Designing a minibinder against WD repeat-containing protein 90-like isoform X5

Target sequence, from Euteleostomi: MGFGLQKEVLFYSLLQKQVVEKIPLPYFATSLSLSPAACVLAVGFNEHLLRLIDRTAKTEQDYAGHDDAVGLCRFTPSGRRLFTASFNEILVWEVQSR

Starting binder sequence: GSPSDLEKNGEFFALTPVQDKKDPTKENVAVAIKDKDGNYIAEFTIPLNISKKELEKTVNRVLPYVSKEMREAIVDLLMEILKEIRKAKQ

Modelled complex:
């Protein structure tokens, strides 16, 4: 027996009481953050990769600036900046989508 | 403008399986929560098979400034979601 988890992000709506969106990922994530309006999703990966997913525009952008797994993501309150961290780095990203 | 039905984003959970670099065989789930007012955003990781009691401890720890009623609702909802994920995973 084995537990096989899907490489995806599930969005569950409290209003509809069901999963309303599934976003496939290329690898298993190591971190996850939502922008203030939850329009943008940040996903960190062991592969030293950060992916930003704009749920409104339905676009994805990948960033390879970290030298280790991206274990933490946090949007600023405005959503205009994103802080990401690996074991020994903190990077700040400008989020182009408003 | 005023957000759409997605304005309930503060009543909205994003969940994804995560791989632990030290133990990639663990089945853990990262959870991102935003309350409806955007005042409390929590990101935390839990085992897929977490017990309700342990989930309560985690939620109380990561959302200490959220009301007890809201923490209880979050726990109950997350247990429901994890149950559905576990059922799909056979």
């Amino acid at each position: 027996m084995g537990f096989g988890l899907q490489k995806e992000v599930l969005f569950y709506s409290l209003l509809q009481k069901q999963v309303v969106e599934k976003i496939p990922l290329p690898y298993f994530a190591t971190s996850l953050s939502l922008s203030p309006a939850a329009c943008v999703l940040a996903v960190g990966f062991n592969e030293h990769l950060l992916r930003l997913i704009d749920r409104t525009a339905k676009t994805e952008q990948d960033y390879a600036g970290h030298d280790d797994a991206v274990g933490l993501c946090r949007f600023t309150p405005s959503g205009r900046r994103l802080f990401t961290a690996s074991f020994n780095e903190i990077l700040v990203w400008e989020v182009q989508s408003r | 403008g005023s957000p759409s039905d997605l304005e309930k984003n503060g009543e909205f959970f994003a969940l994804t399986p995560v791989q632990d670099k030290k133990d990639p065989t663990k089945e853990n789930v990262a959870v991102a929560i935003k309350d409806k007012d955007g005042n409390y955003i929590a990101e935390f990781t839990i085992p897929l098979n977490i017990s309700k009691k342990e989930l309560e401890k985690t939620v109380n720890r990561v959302l200490p400034y959220v009301s007890k009623e809201m923490r209880e609702a979050i726990v109950d909802l997350l247990m429901e979601i994890l149950k559905e994920i576990r059922k799909a995973k056979q």

All structures and outcomes here are computational predictions, and none was measured in an experiment.

Trial 1. The substitution E27Y, in the binder's second strand, ranked higher than the starting design and was kept. Glutamate had hydrogen-bonded to the backbone of target F3 and touched F3 and L5, whereas tyrosine lay against target L5 and F28. An aromatic ring probably suited these nonpolar loop residues better than a charge, although binder Q19 lost contact with target F28, and binder L77 with target L14.

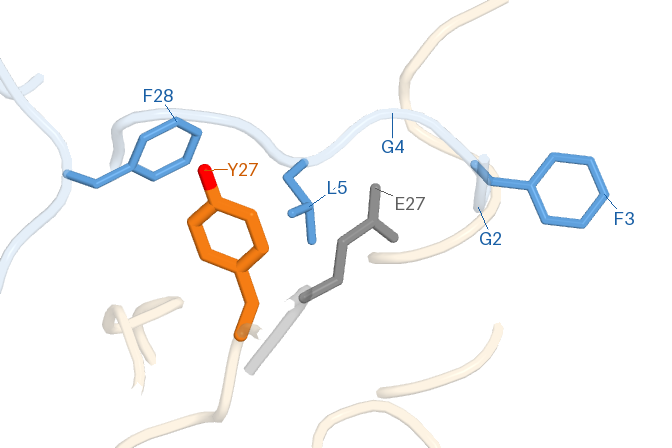
E27Y beside target F3, L5 and F28, with the old side chain gray, the new one orange and target residues blue. Throughout, dashed lines are the polar contacts of just the one model drawn; the text counts only contacts that most of the models share.

Trial 2. Together, A14G and K34R were predicted to be strongly deleterious and were discarded. Binder A14, in the first strand, had rested against target F11 and L34, while binder K34, in the second, had contacted the target's P36–A38 loop. The variant could not be placed reliably. Losing a methyl group or enlarging the basic side chain could each have been responsible.

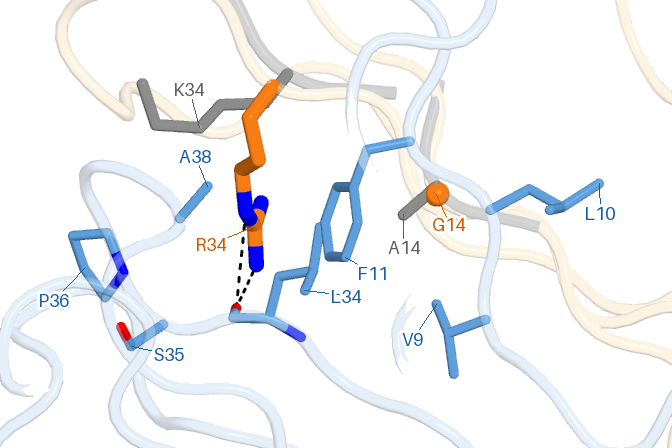
A14G and K34R near target F11, L34, P36 and A38.

Trial 3. L15N with G38A ranked far lower than the best design so far, and neither was retained. Binder L15 had paired its backbone with target L10, and G38, in a binder loop, had only grazed target P36. Asparagine can form the same backbone bond, so these contacts did not explain why the modelled complex became uncertain.

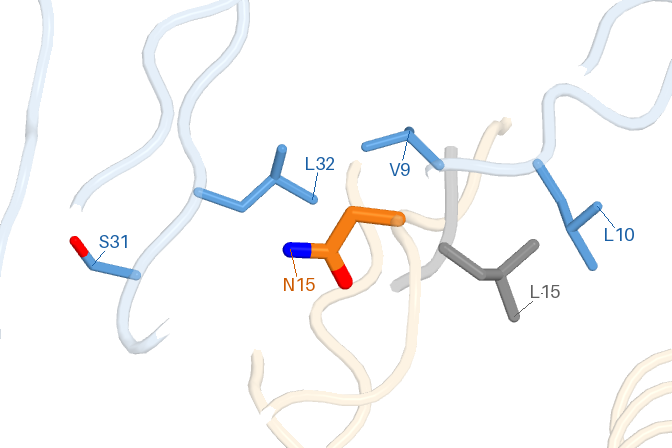
L15N, laid onto the earlier design's pose, near target V9, L10 and L32.

Trial 4. The pair A30F and E43Q underperformed in silico and was dropped. Binder A30 had touched target L32. Binder E43, in the third strand, had formed a salt bridge with target R74 and hydrogen bonds to S33 and the L34 backbone. No dependable binding geometry emerged, perhaps because phenylalanine crowded the site or because glutamine lacked the charge.

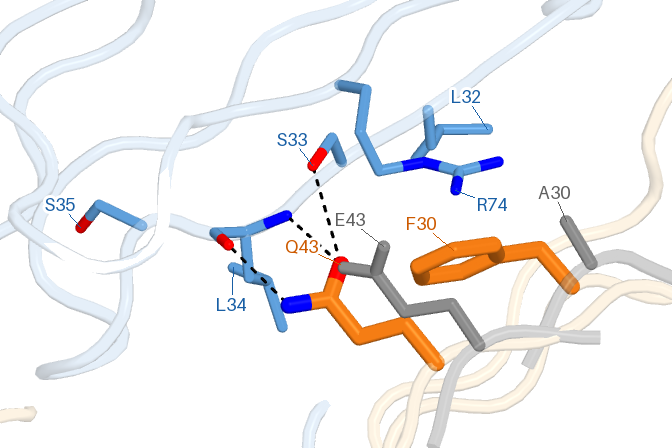
A30F and E43Q near target L32, S33, L34 and R74.

Trial 5. F13S and L15E together were predicted to diminish binding and were set aside. Binder F13 and L15 had made backbone hydrogen bonds with target Y12 and L10, respectively, and F13 had also touched target L14. The variant's placement was uncertain. Two polar replacements may have removed hydrophobic support from the binder's first strand.

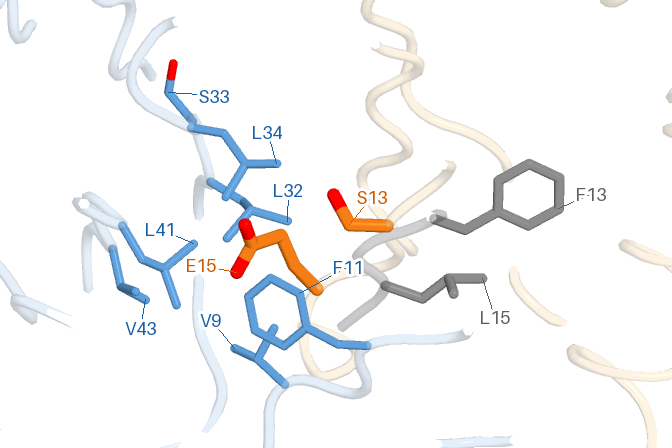
F13S and L15E, laid onto the earlier design's pose, near target V9, F11, L32 and L34.

Trial 6. The predicted effect of T16V was strongly negative, so threonine stayed. Its hydroxyl had hydrogen-bonded to the backbone of target E8, while the residue nestled against target V9 and L32. With valine, no convincing complex was obtained. Valine has nearly the same shape but no hydroxyl, which suggested that the hydrogen bond helped anchor the strand.

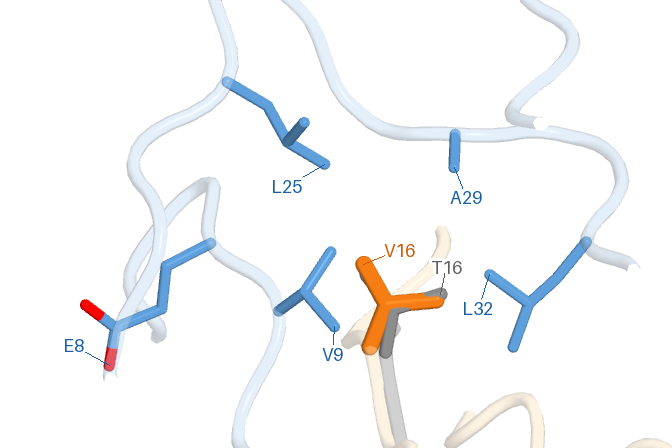
T16V among target E8, V9, A29 and L32.

Trial 7. Combining P17Q with Y27F gave a design that ranked lower and was not pursued. Binder P17 and Y27 had both lain against target L5 and F28, and the variant had no trustworthy position on the target. Polar glutamine may have suited that patch poorly, but the loss of the tyrosine hydroxyl could not be excluded.

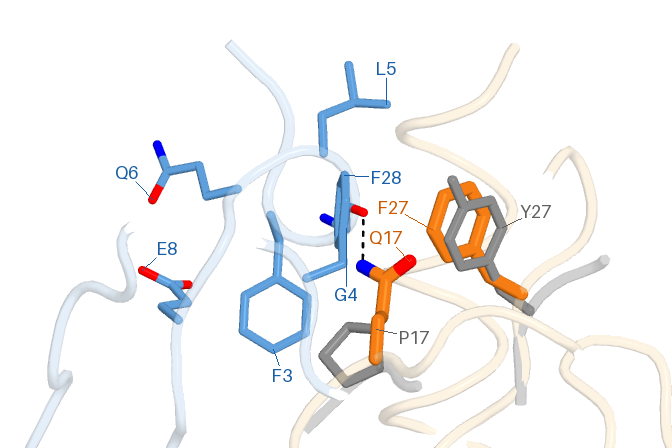
P17Q and Y27F near target F3, L5 and F28.

Trial 8. L15F with T16V underperformed greatly in silico and was rejected. The backbone bond from binder L15 to target L10 and the hydroxyl bond from binder T16 to target E8 gave way to an unresolved arrangement. T16V alone had produced a similarly large drop, so little could be learned about phenylalanine.

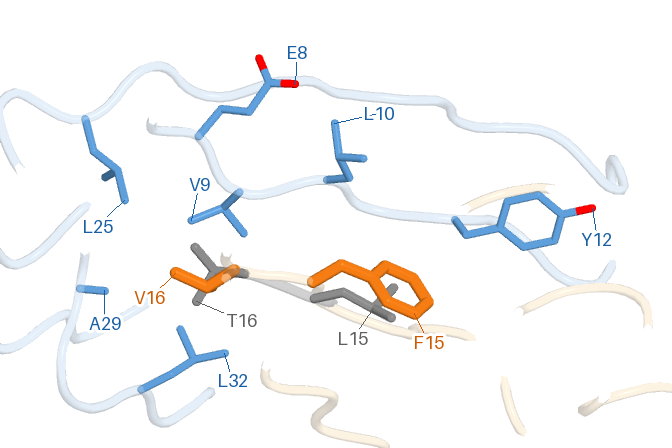
L15F and T16V near target E8, V9, L10 and Y12.

Trial 9. L77T, in the binder's third helix, was predicted to be beneficial and was carried forward. Leucine had touched target Y12, whereas threonine touched both Y12 and L14. The shorter side chain may have let the helix settle more comfortably against them.

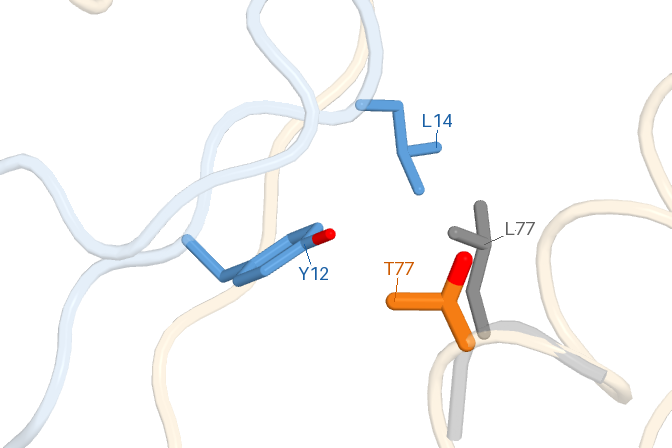
L77T beside target Y12 and L14.

Trial 10. T16V, now made in the design carrying T77, again ranked far lower and was discarded. Threonine had still been bonded to the backbone of target E8, and the valine variant again lacked a reliable fit. The altered helix evidently did not compensate for the missing hydroxyl.

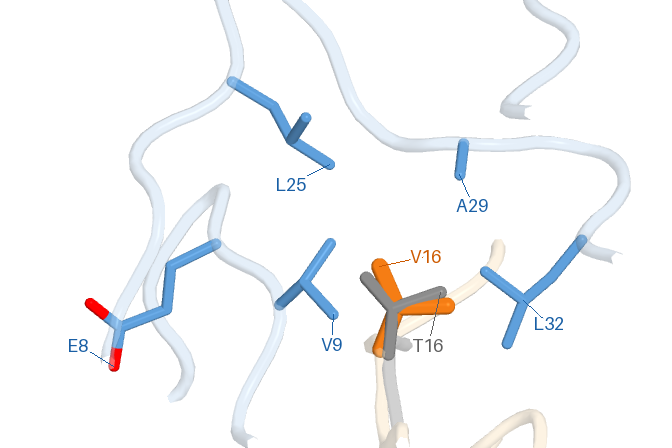
T16V near target E8, V9 and L32.

Trial 11. P17I with Q19P, in the first strand, outperformed the best design so far in silico, and both were adopted. Binder P17 had touched target F28, while isoleucine reached L5 as well and formed a backbone hydrogen bond with target A29. Binder Q19 had previously bonded to A29, and its replacement rested on F28 instead. Moving the proline thus shifted the backbone bond and widened the nonpolar contact, though neither substitution could be credited alone.

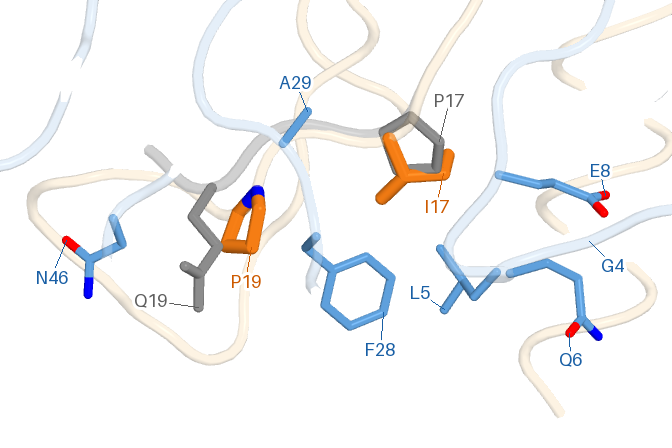
P17I and Q19P near target L5, F28 and A29.

Trial 12. With I17 and P19 in place, T16V was predicted to diminish binding and was not kept. This time the complex remained well defined. Valine preserved the contacts with target V9 and L32 and added A29, but lost the hydrogen bond to target E8. Extra nonpolar contact apparently could not replace that bond.

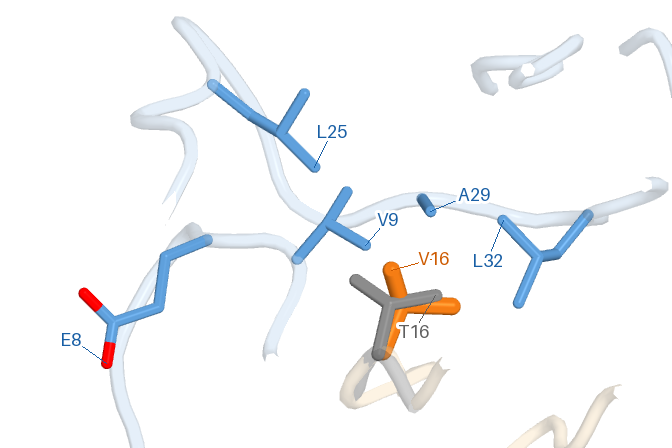
T16V surrounded by target E8, V9, A29 and L32.

Trial 13. E7D, in the binder's first helix, was predicted to be neutral and was not adopted. Neither residue made lasting contact with the target, so shortening the side chain while keeping its charge plausibly mattered little.

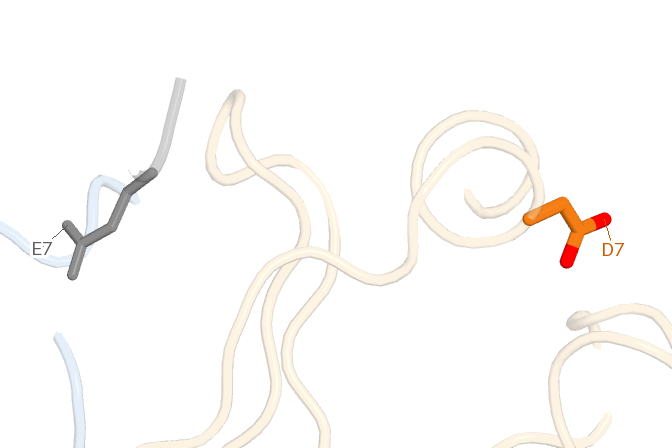
E7D, with the old binder laid onto the new pose and no target residue close enough to be drawn.

Trial 14. E84D, in the third helix, ranked about the same, and glutamate remained. The shorter aspartate gave up a contact with target M1, and binder I85 lost its contact with target L5. Both contacts therefore seemed dispensable.

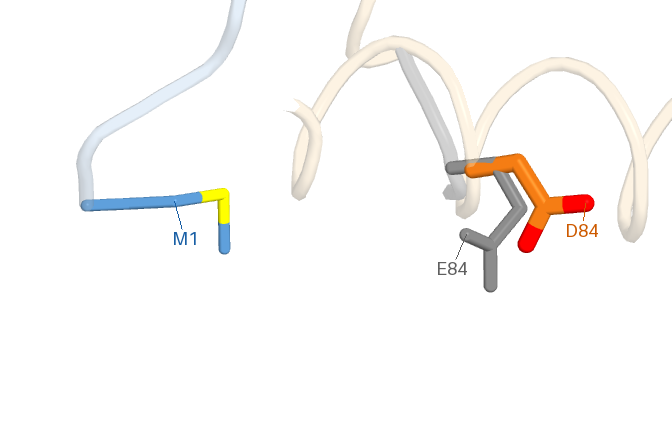
E84D near target M1.

Trial 15. E43G had a negative predicted effect and was dropped. Glutamate had formed a salt bridge with target R74 and hydrogen bonds with target S33, L34 and R74, whereas glycine only brushed R74. Losing this polar network was the likely cause, although glycine may also have loosened the strand.

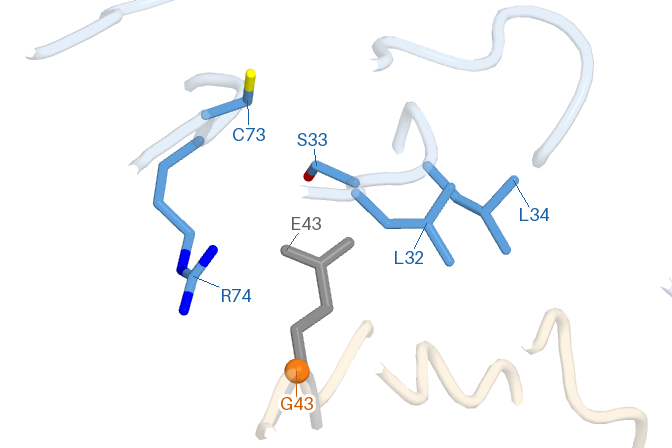
E43G near target S33, L34 and R74.

Trial 16. L48G, in a binder loop, was predicted to be deleterious, so leucine was retained. It had made only marginal contact with target L5, and glycine made no steady contact. So small a loss hardly explained the result, and leucine may also have supported the binder's own fold.

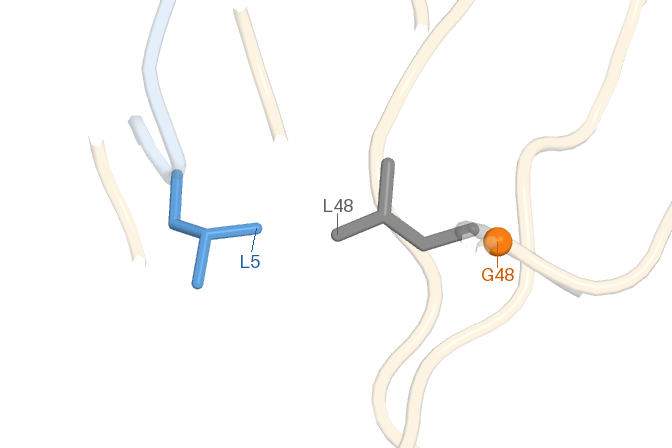
L48G near target L5.

Trial 17. The loop substitutions E11G and G38L together were predicted to boost binding and were kept. Binder G11 preserved the backbone hydrogen bond with target L14 but lost glutamate's additional contact there. Binder L38, like the glycine before it, only skimmed target P36. Meanwhile, binder I41 replaced binder K34 against target L34. This more hydrophobic contact may have helped, but the substitutions' contributions were not separated.

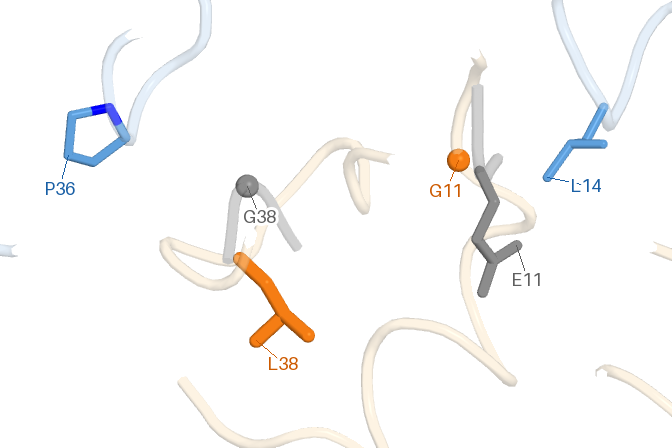
E11G and G38L near target L14 and P36.

Trial 18. L15K ranked far lower and was discarded. Binder L15 had again been paired with target L10 through its backbone, and the lysine variant could not be positioned with confidence. That bond did not explain the side-chain preference. Every variant replacing L15 had fared worse, though only lysine was tested alone, suggesting that leucine's size and hydrophobicity helped hold the strand in place.

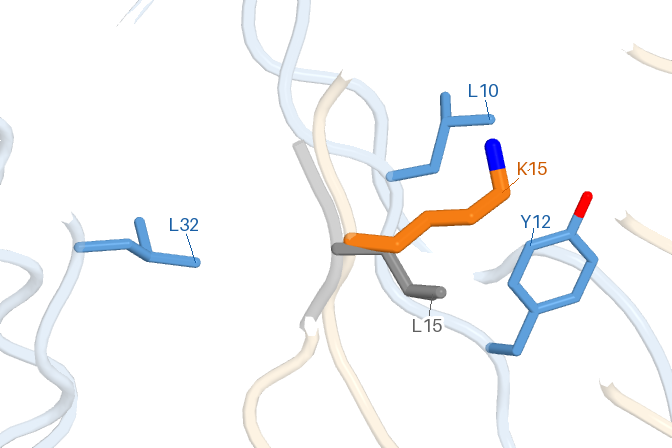
L15K near target L10, Y12 and L32.

The best design overall came from trial 17 and carried E11G, P17I, Q19P, E27Y, G38L and L77T. It ranked far higher than the starting design, and its interface was predicted with confidence.

Final binder sequence: GSPSDLEKNGGFFALTIVPDKKDPTKYNVAVAIKDKDLNYIAEFTIPLNISKKELEKTVNRVLPYVSKEMREAIVDTLMEILKEIRKAKQ

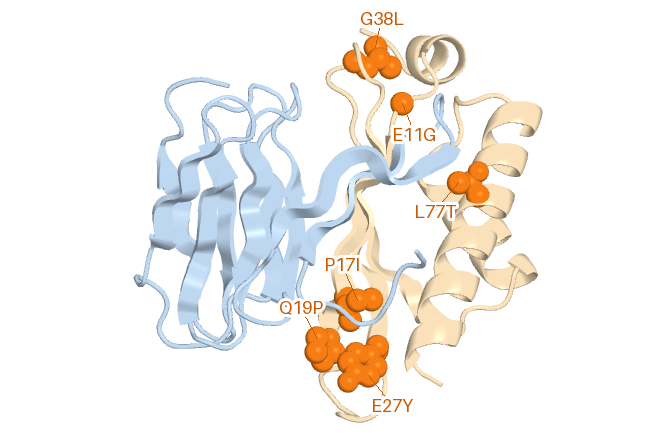
The final complex, with the target pale blue, the binder pale orange and side chains that differ from the start shown as orange spheres.

For this target, the predictions favor a binder strand that pairs with the target's E8–L14 segment, using backbone hydrogen bonds from binder positions 11, 13 and 15. They favor leucine at 15, threonine at 16 to reach the target's E8 backbone, and glutamate at 43 to engage target S33, L34 and R74. Around target L5 and F28, they favor the largely nonpolar combination of binder I17, P19 and Y27. Threonine is preferred to leucine at binder position 77, facing target Y12 and L14, and G11 with L38 is favored as a pair.

The predictions argue against lysine at binder position 15, valine at 16 and glycine at 43 or 48. Binder A14, A30 and K34, facing the target's F11, L32–L34 and P36–A38 surfaces, are also safer left alone, although they were changed only alongside other residues. At binder positions 7 and 84, glutamate and aspartate are expected to serve about equally well.